# Shaping a minibinder for a Daphnia nucleoplasmin-like protein

The target, a nucleoplasmin-like domain-containing protein from Daphnia: MSFAVVIRCDGESHYTKPLGASVHISKAYLEISEPLKDGETITLLRNKPSLGGGVTCARFNKNRDEVSLDLTFPVEKKYTLFVGANDHPSARIHLTGSFIVEPSTLSVVRSHMHPLHHH

The starting binder, 65 residues long: QFKNKLPLFYSKEYGFSPEIMLLIQLAFNGNKEAAEILKEEMKKDKKFAKRFKEFLKEQEKLAAQ

The binder's strand lies near target residues 4 to 6. Its first helix covers target P18, A21 and F99, and its first two helices meet the target helix bearing L106, V109 and R110. All structures and outcomes here are computed, with no experiment behind them. Each step modifies the reference, the best design so far.

## Step 1

Problem: Is the target predicted to be bound less tightly after Y to F at position 10, S to N at 11 and E to L at 13?

Solution: Yes, less tightly, and no reliable pose emerges. Phenylalanine lacks the hydroxyl of binder Y10, which hydrogen-bonds to target R92, while asparagine may disturb the bond from binder S11 to target H14's backbone.

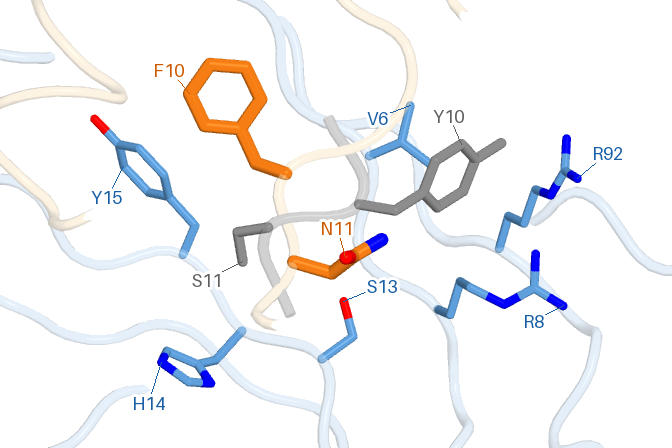
Substitutions at 10 and 11 near target V6, H14 and R92, with old side chains gray, new ones orange and target residues blue. Throughout, dashed lines are the polar contacts of just the one model drawn; the discussion ignores those that don't recur across predictions.

## Step 2

Problem: Estimate the effect on binding of Y to R at position 10, E to D at 13, Q to W at 25 and N to F at 29.

Solution: Likely impaired, with placement uncertain. Binder Q25 and N29 hydrogen-bond to the target backbone at A4 and S2, where bulky aromatics may fit poorly. The new arginine could also repel target R8 and R92.

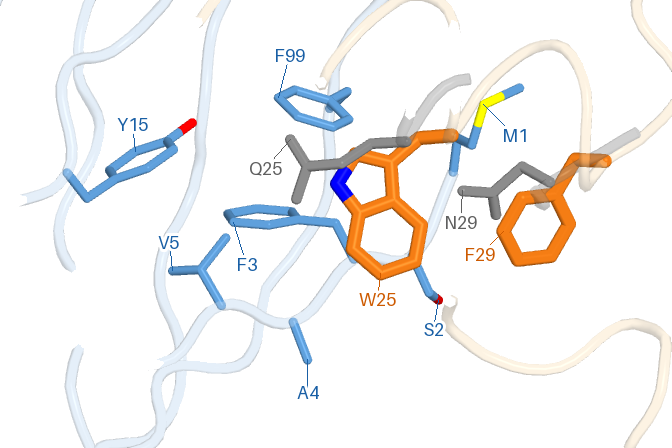
Substitutions at 25 and 29 near target M1, S2, A4 and F99.

## Step 3

Problem: Does binding get worse or better with E to I at position 13, E to Q at 19, L to G at 23 and E to D at 40?

Solution: Far worse, most likely, without a dependable pose. Neutralizing binder E19 forfeits its salt bridge to target K78. Glycine removes the side chain covering target V109 and M113, and aspartate shortens the reach to target R110.

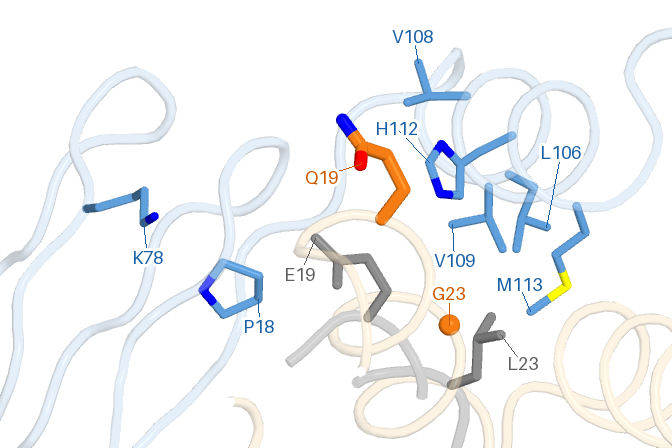
Substitutions at 19 and 23 near target K78, V109 and M113.

## Step 4

Problem: F to E at position 9, Y to F at 10 and E to N at 13 would impair recognition of the target. True?

Solution: True, as predicted; the binder finds no settled position. It again gives up the hydroxyl at 10, and adds a charge where F9 grazes target A4, V5 and V6, a nonpolar stretch.

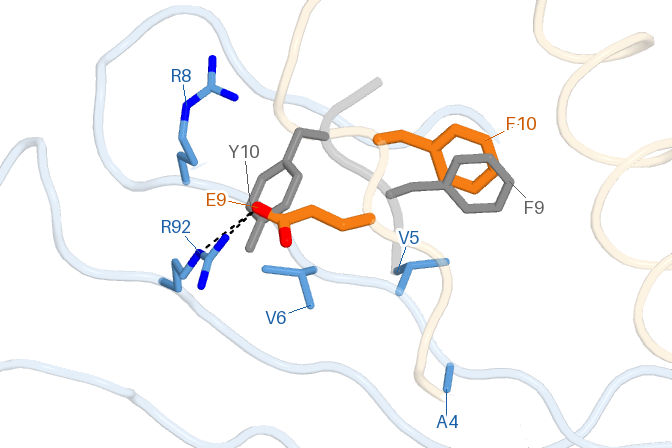
Substitutions at 9 and 10 near target V5, V6 and R92.

## Step 5

Problem: True or false: with L to A at position 8, F to I at 9 and M to R at 21, the binder no longer binds as well as the reference.

Solution: True, it is predicted to bind less well, in no clear orientation. Alanine probably cannot cover target V6 as binder L8 does, and arginine brings charge where binder M21 rests on target Y15.

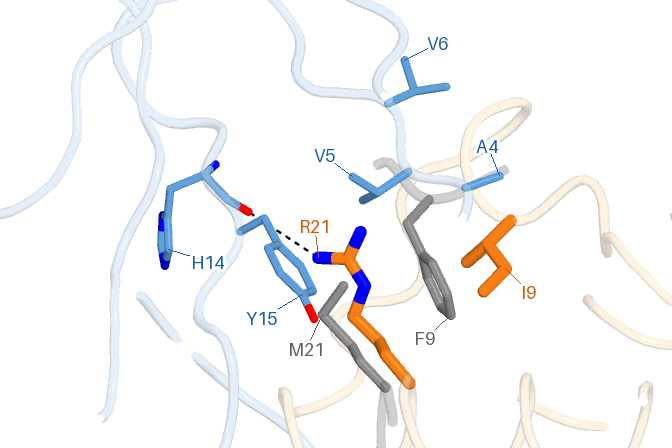
Substitutions at 9 and 21 near target V5 and Y15.

## Step 6

Problem: Would Y to L at position 10, P to A at 18, E to R at 19 and E to K at 41 hurt how the binder sticks?

Solution: Yes, it is predicted to hurt badly, leaving the pose unresolved. Arginine at 19 may turn attraction to target K78 into repulsion. Binder P18's packing on target T16 and P18, and binder E41's hydrogen bond to target H114, are also at risk.

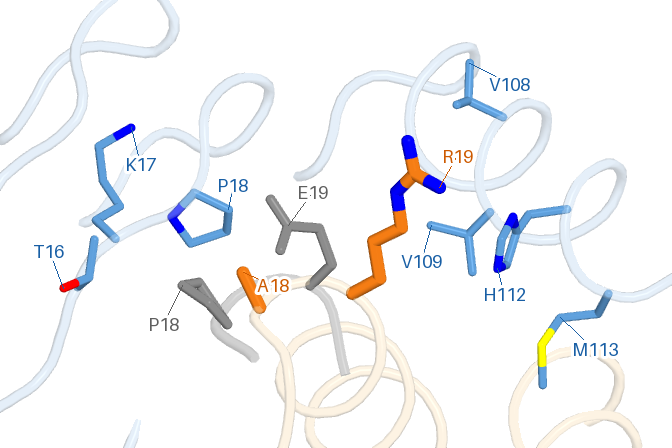
Substitutions at 18 and 19 near target T16, P18 and H112.

## Step 7

Problem: Is the target predicted to be bound less tightly after F to H at position 9, Y to F at 10, S to T at 11 and Q to S at 25?

Solution: No, far more tightly, and this becomes the reference. The pose shifts. Binder F10 leaves target V6, R8 and R92 to pack on F3 and V5, pairing backbones with A4, while binder L8 pairs with target S2. Binder T11 packs on target A4 and V6, S25 lies against target M1 and F99, and H9 only brushes target A4. Binder E19 loses its salt bridge.

Strand pairing plausibly explains the gain. Since F10 also appears in two losing variants, the credit belongs to the combination.

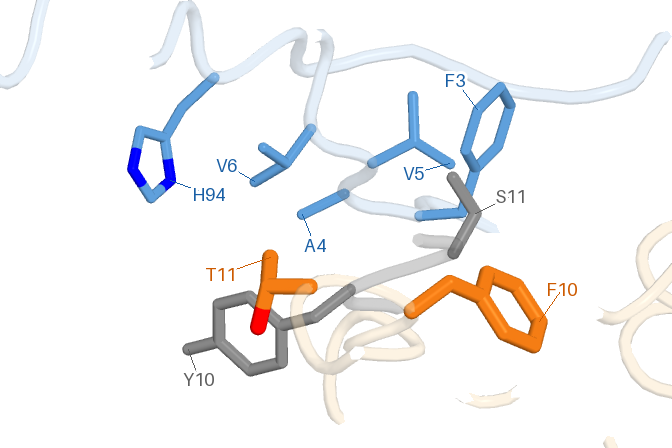
Substitutions at 10 and 11 near target F3 to V6, with the old binder overlaid on the new pose.

## Step 8

Problem: Estimate the effect on binding of L to W at position 6, S to I at 25, F to I at 28 and A to W at 34.

Solution: Likely severely impaired, with no trustworthy pose. Binder L6 and F28 skim target M1, S25 sits against target F99, and A34 skims target L106. Three of these side chains grow, so crowding is a possible cause.

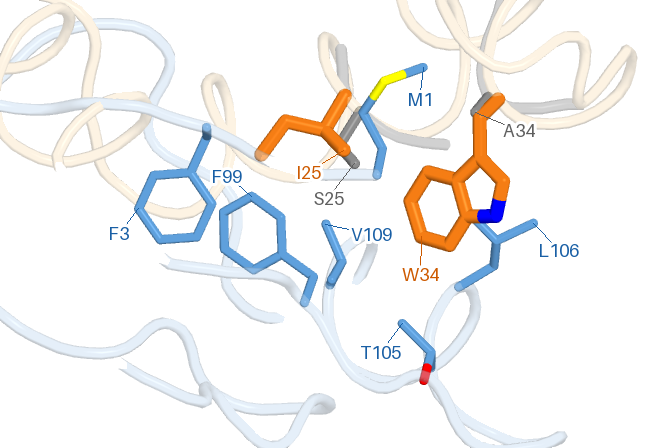
Substitutions at 25 and 34 near target F99 and L106, overlaid on the reference pose.

## Step 9

Problem: Does binding get worse or better with L to M at position 8, L to Q at 23 and N to V at 29?

Solution: Much worse, most likely, and the placement is doubtful. Polar glutamine should suit target V109 and M113 less than binder L23 does. Replacing binder L8 may also unsettle its packing on target M1 and F3.

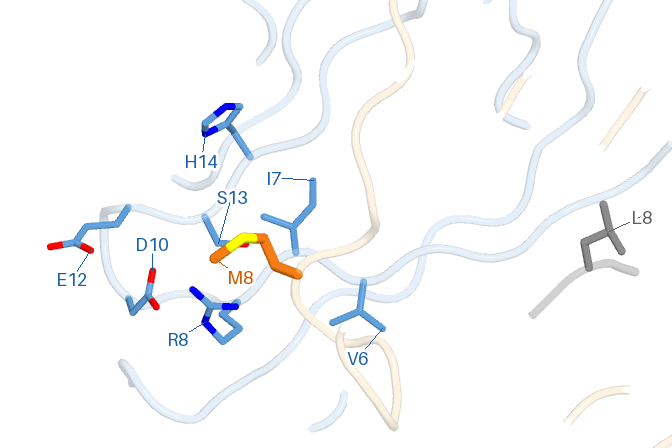
The substitution at 8 with target V6, I7 and R8, overlaid on the reference pose.

## Step 10

Problem: N to F at position 4, T to N at 11 and E to L at 13 would impair recognition. True?

Solution: True, predicted recognition falls sharply and no firm pose remains. Binder N4 has no lasting contact, but leucine cannot keep binder E13's salt bridge to target R8. Asparagine also lacks the branching and methyl group that may help binder T11 fit target A4 and V6.

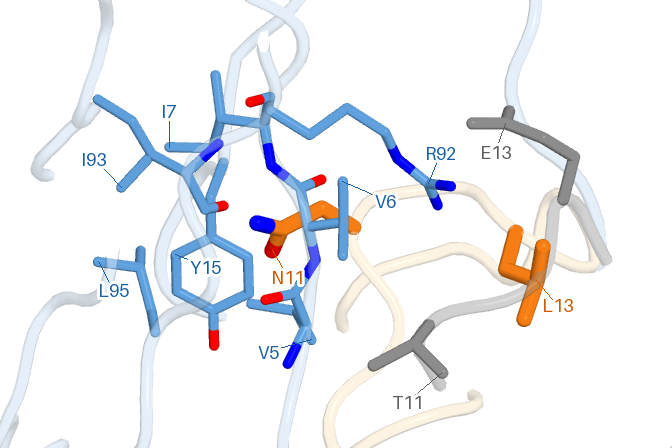
Substitutions at 11 and 13 near target V5, V6 and R92, overlaid on the reference pose.

## Step 11

Problem: True or false: with H to D at position 9, S to Q at 17 and P to H at 18, the binder no longer binds as well as the reference.

Solution: True, it is expected to bind far less well. Binder D9 still brushes target A4, and Q17 gains only glancing contact with target H114 and L116. Binder H18 keeps target T16 but trades target P18 for Y15. Binder M21 and I37 lose target V5 and M113 respectively, suggesting that the helices sit less snugly.

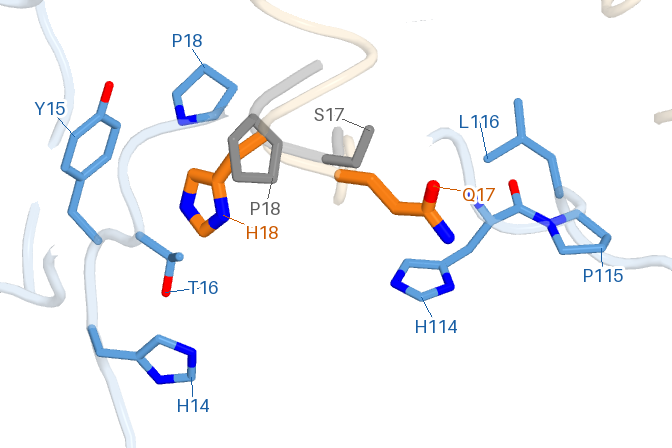
Substitutions at 17 and 18 near target Y15, T16, P18 and H114.

## Step 12

Problem: Would L to F at position 8, G to S at 15, D to E at 45 and F to I at 48 hurt how the binder sticks?

Solution: Yes, the predicted harm is large. Of these positions, only 8 touches the target. Binder F8 keeps the backbone bond to target A4 but loses M1, S2 and F3, and binder F10 loses target F3 and V5. New contacts elsewhere apparently cannot compensate for the loosened strand.

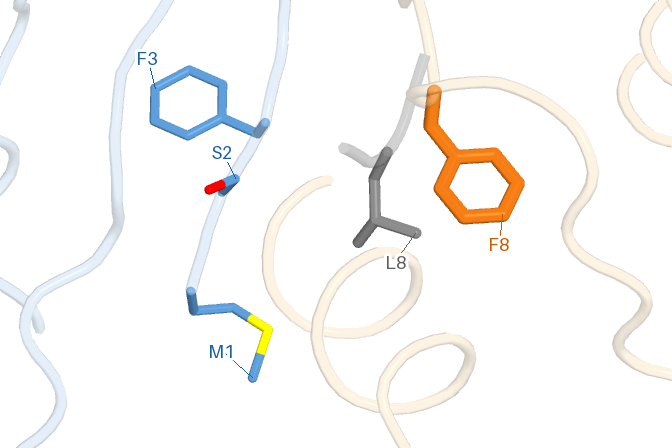
The substitution at 8 near target M1, S2 and F3.

## Step 13

Problem: Is the target predicted to be bound less tightly after F to Q at position 16, E to D at 19 and M to Q at 21?

Solution: Yes, far less tightly, with no convincing pose. Shortening binder E19 may weaken its packing on target P18 and V109, and glutamine is a more polar partner than binder M21 for target V5. Binder F16 has no steady target contact.

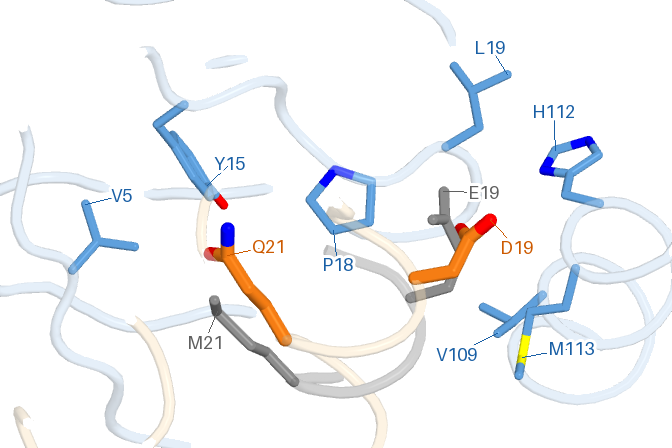
Substitutions at 19 and 21 near target V5, P18 and V109.

## Step 14

Problem: Estimate the effect on binding of E to L at position 13, G to L at 15 and A to K at 64.

Solution: Likely improved, giving a new reference. Binder residue 13 exchanges its salt bridge to target R8 for hydrophobic packing on target V5 and Y15. Binder F10 adds backbone pairing with target V6, and E19 regains target K78, though binder L8 loses target S2 and F3.

Neither L15 nor K64 holds the target. Still, L13 appears in two earlier losing variants, both with N11, so its value probably depends on its neighbours.

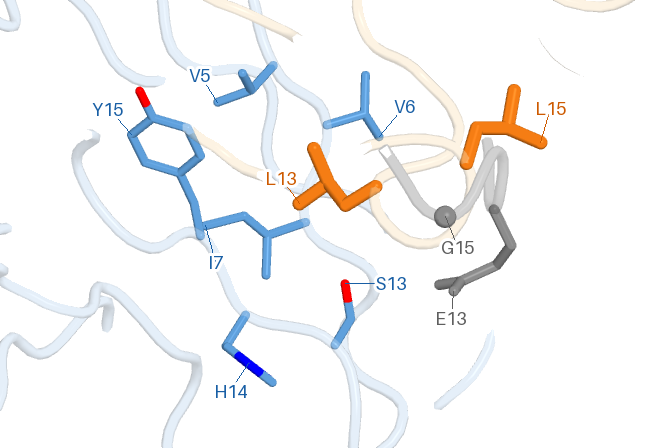
Substitutions at 13 and 15 near target V5 and Y15, with the old binder overlaid on the new pose.

## Step 15

Problem: Does binding get worse or better with T to N at position 11, L to N at 13 and L to G at 15?

Solution: Far worse, most likely. Binder N11 trades packing on target V6 for a backbone hydrogen bond to target R92. Binder N13 leaves target V5 and Y15 and merely grazes R8. These polar contacts seem a poor exchange for the nonpolar ones.

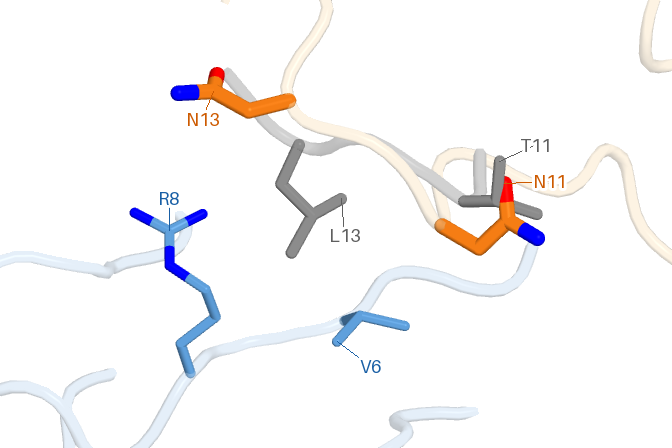
Substitutions at 11 and 13 near target V6 and R8, with the old binder overlaid on the new pose.

## Step 16

Problem: H to I at position 9, L to A at 13, F to Y at 16 and L to V at 22 would impair recognition. True?

Solution: True, the predicted loss is large and the pose indeterminate. Binder L22 nestles among target P18, A21, F99, T105 and V109, where shorter valine may leave a gap. Alanine at 13 likewise offers little to target V5 and Y15.

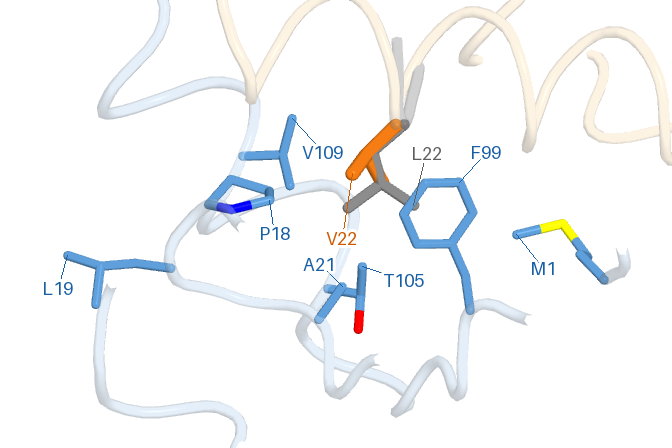
The substitution at 22 near target P18, A21, F99 and V109.

## Step 17

Problem: True or false: with L to Y at position 8, S to T at 17 and E to S at 41, the binder no longer binds as well as the reference.

Solution: True, it is predicted to bind much less well and cannot be placed reliably. Serine may fall short of target M113, which binder E41 touches. Binder L8 meets target A4 only through its backbone, so contacts do not explain any cost of tyrosine.

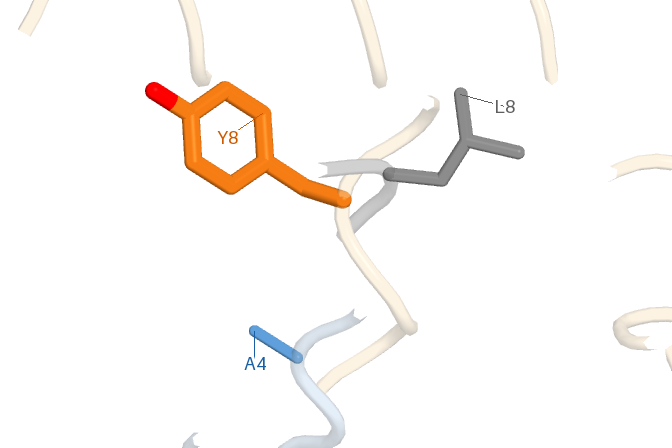
The substitution at 8 near target A4, overlaid on the reference pose.

## What this target wants

The best design comes from step 14 and carries the substitutions of steps 7 and 14: QFKNKLPLHFTKLYLFSPEIMLLISLAFNGNKEAAEILKEEMKKDKKFAKRFKEFLKEQEKLAKQ

Its modelled interface is confident, and its predicted binding is far better than the starting binder's.

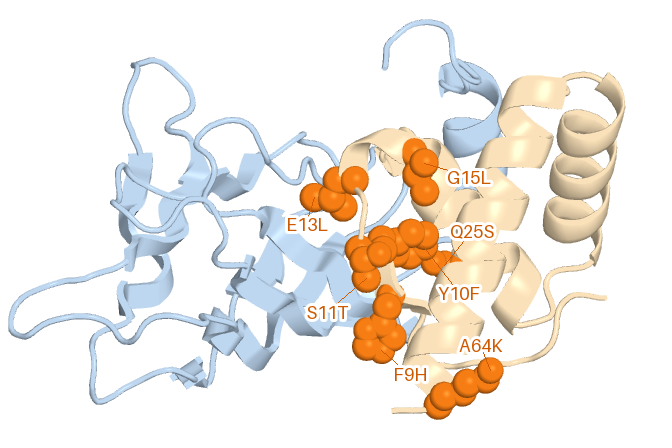
The final complex, with the target pale blue, the binder pale orange and side chains changed from the start as orange spheres.

The predictions favor a binder strand whose residues 8 and 10 pair with the target backbone at A4 and V6. Around it, they favor aromatic F10 on target V5, branched T11 on target V6, and hydrophobic L13 on target V5 and Y15.

On the first helix, they favor nonpolar side chains: P18 on target T16 and P18, M21 on target Y15, L22 beside target F99, and L23 on target V109 and M113. Small S25 fits against target F99. The second helix adds I37 on target L106 and M113, while binder glutamates 19 and 33 pair with target K78 and R110.

The predictions disfavor variants that replace binder L8 or E19, put asparagine at 11, make 21 or 23 polar, shorten 22, or add bulk at 25. Because every substitution comes with others, these preferences are inferred from combinations.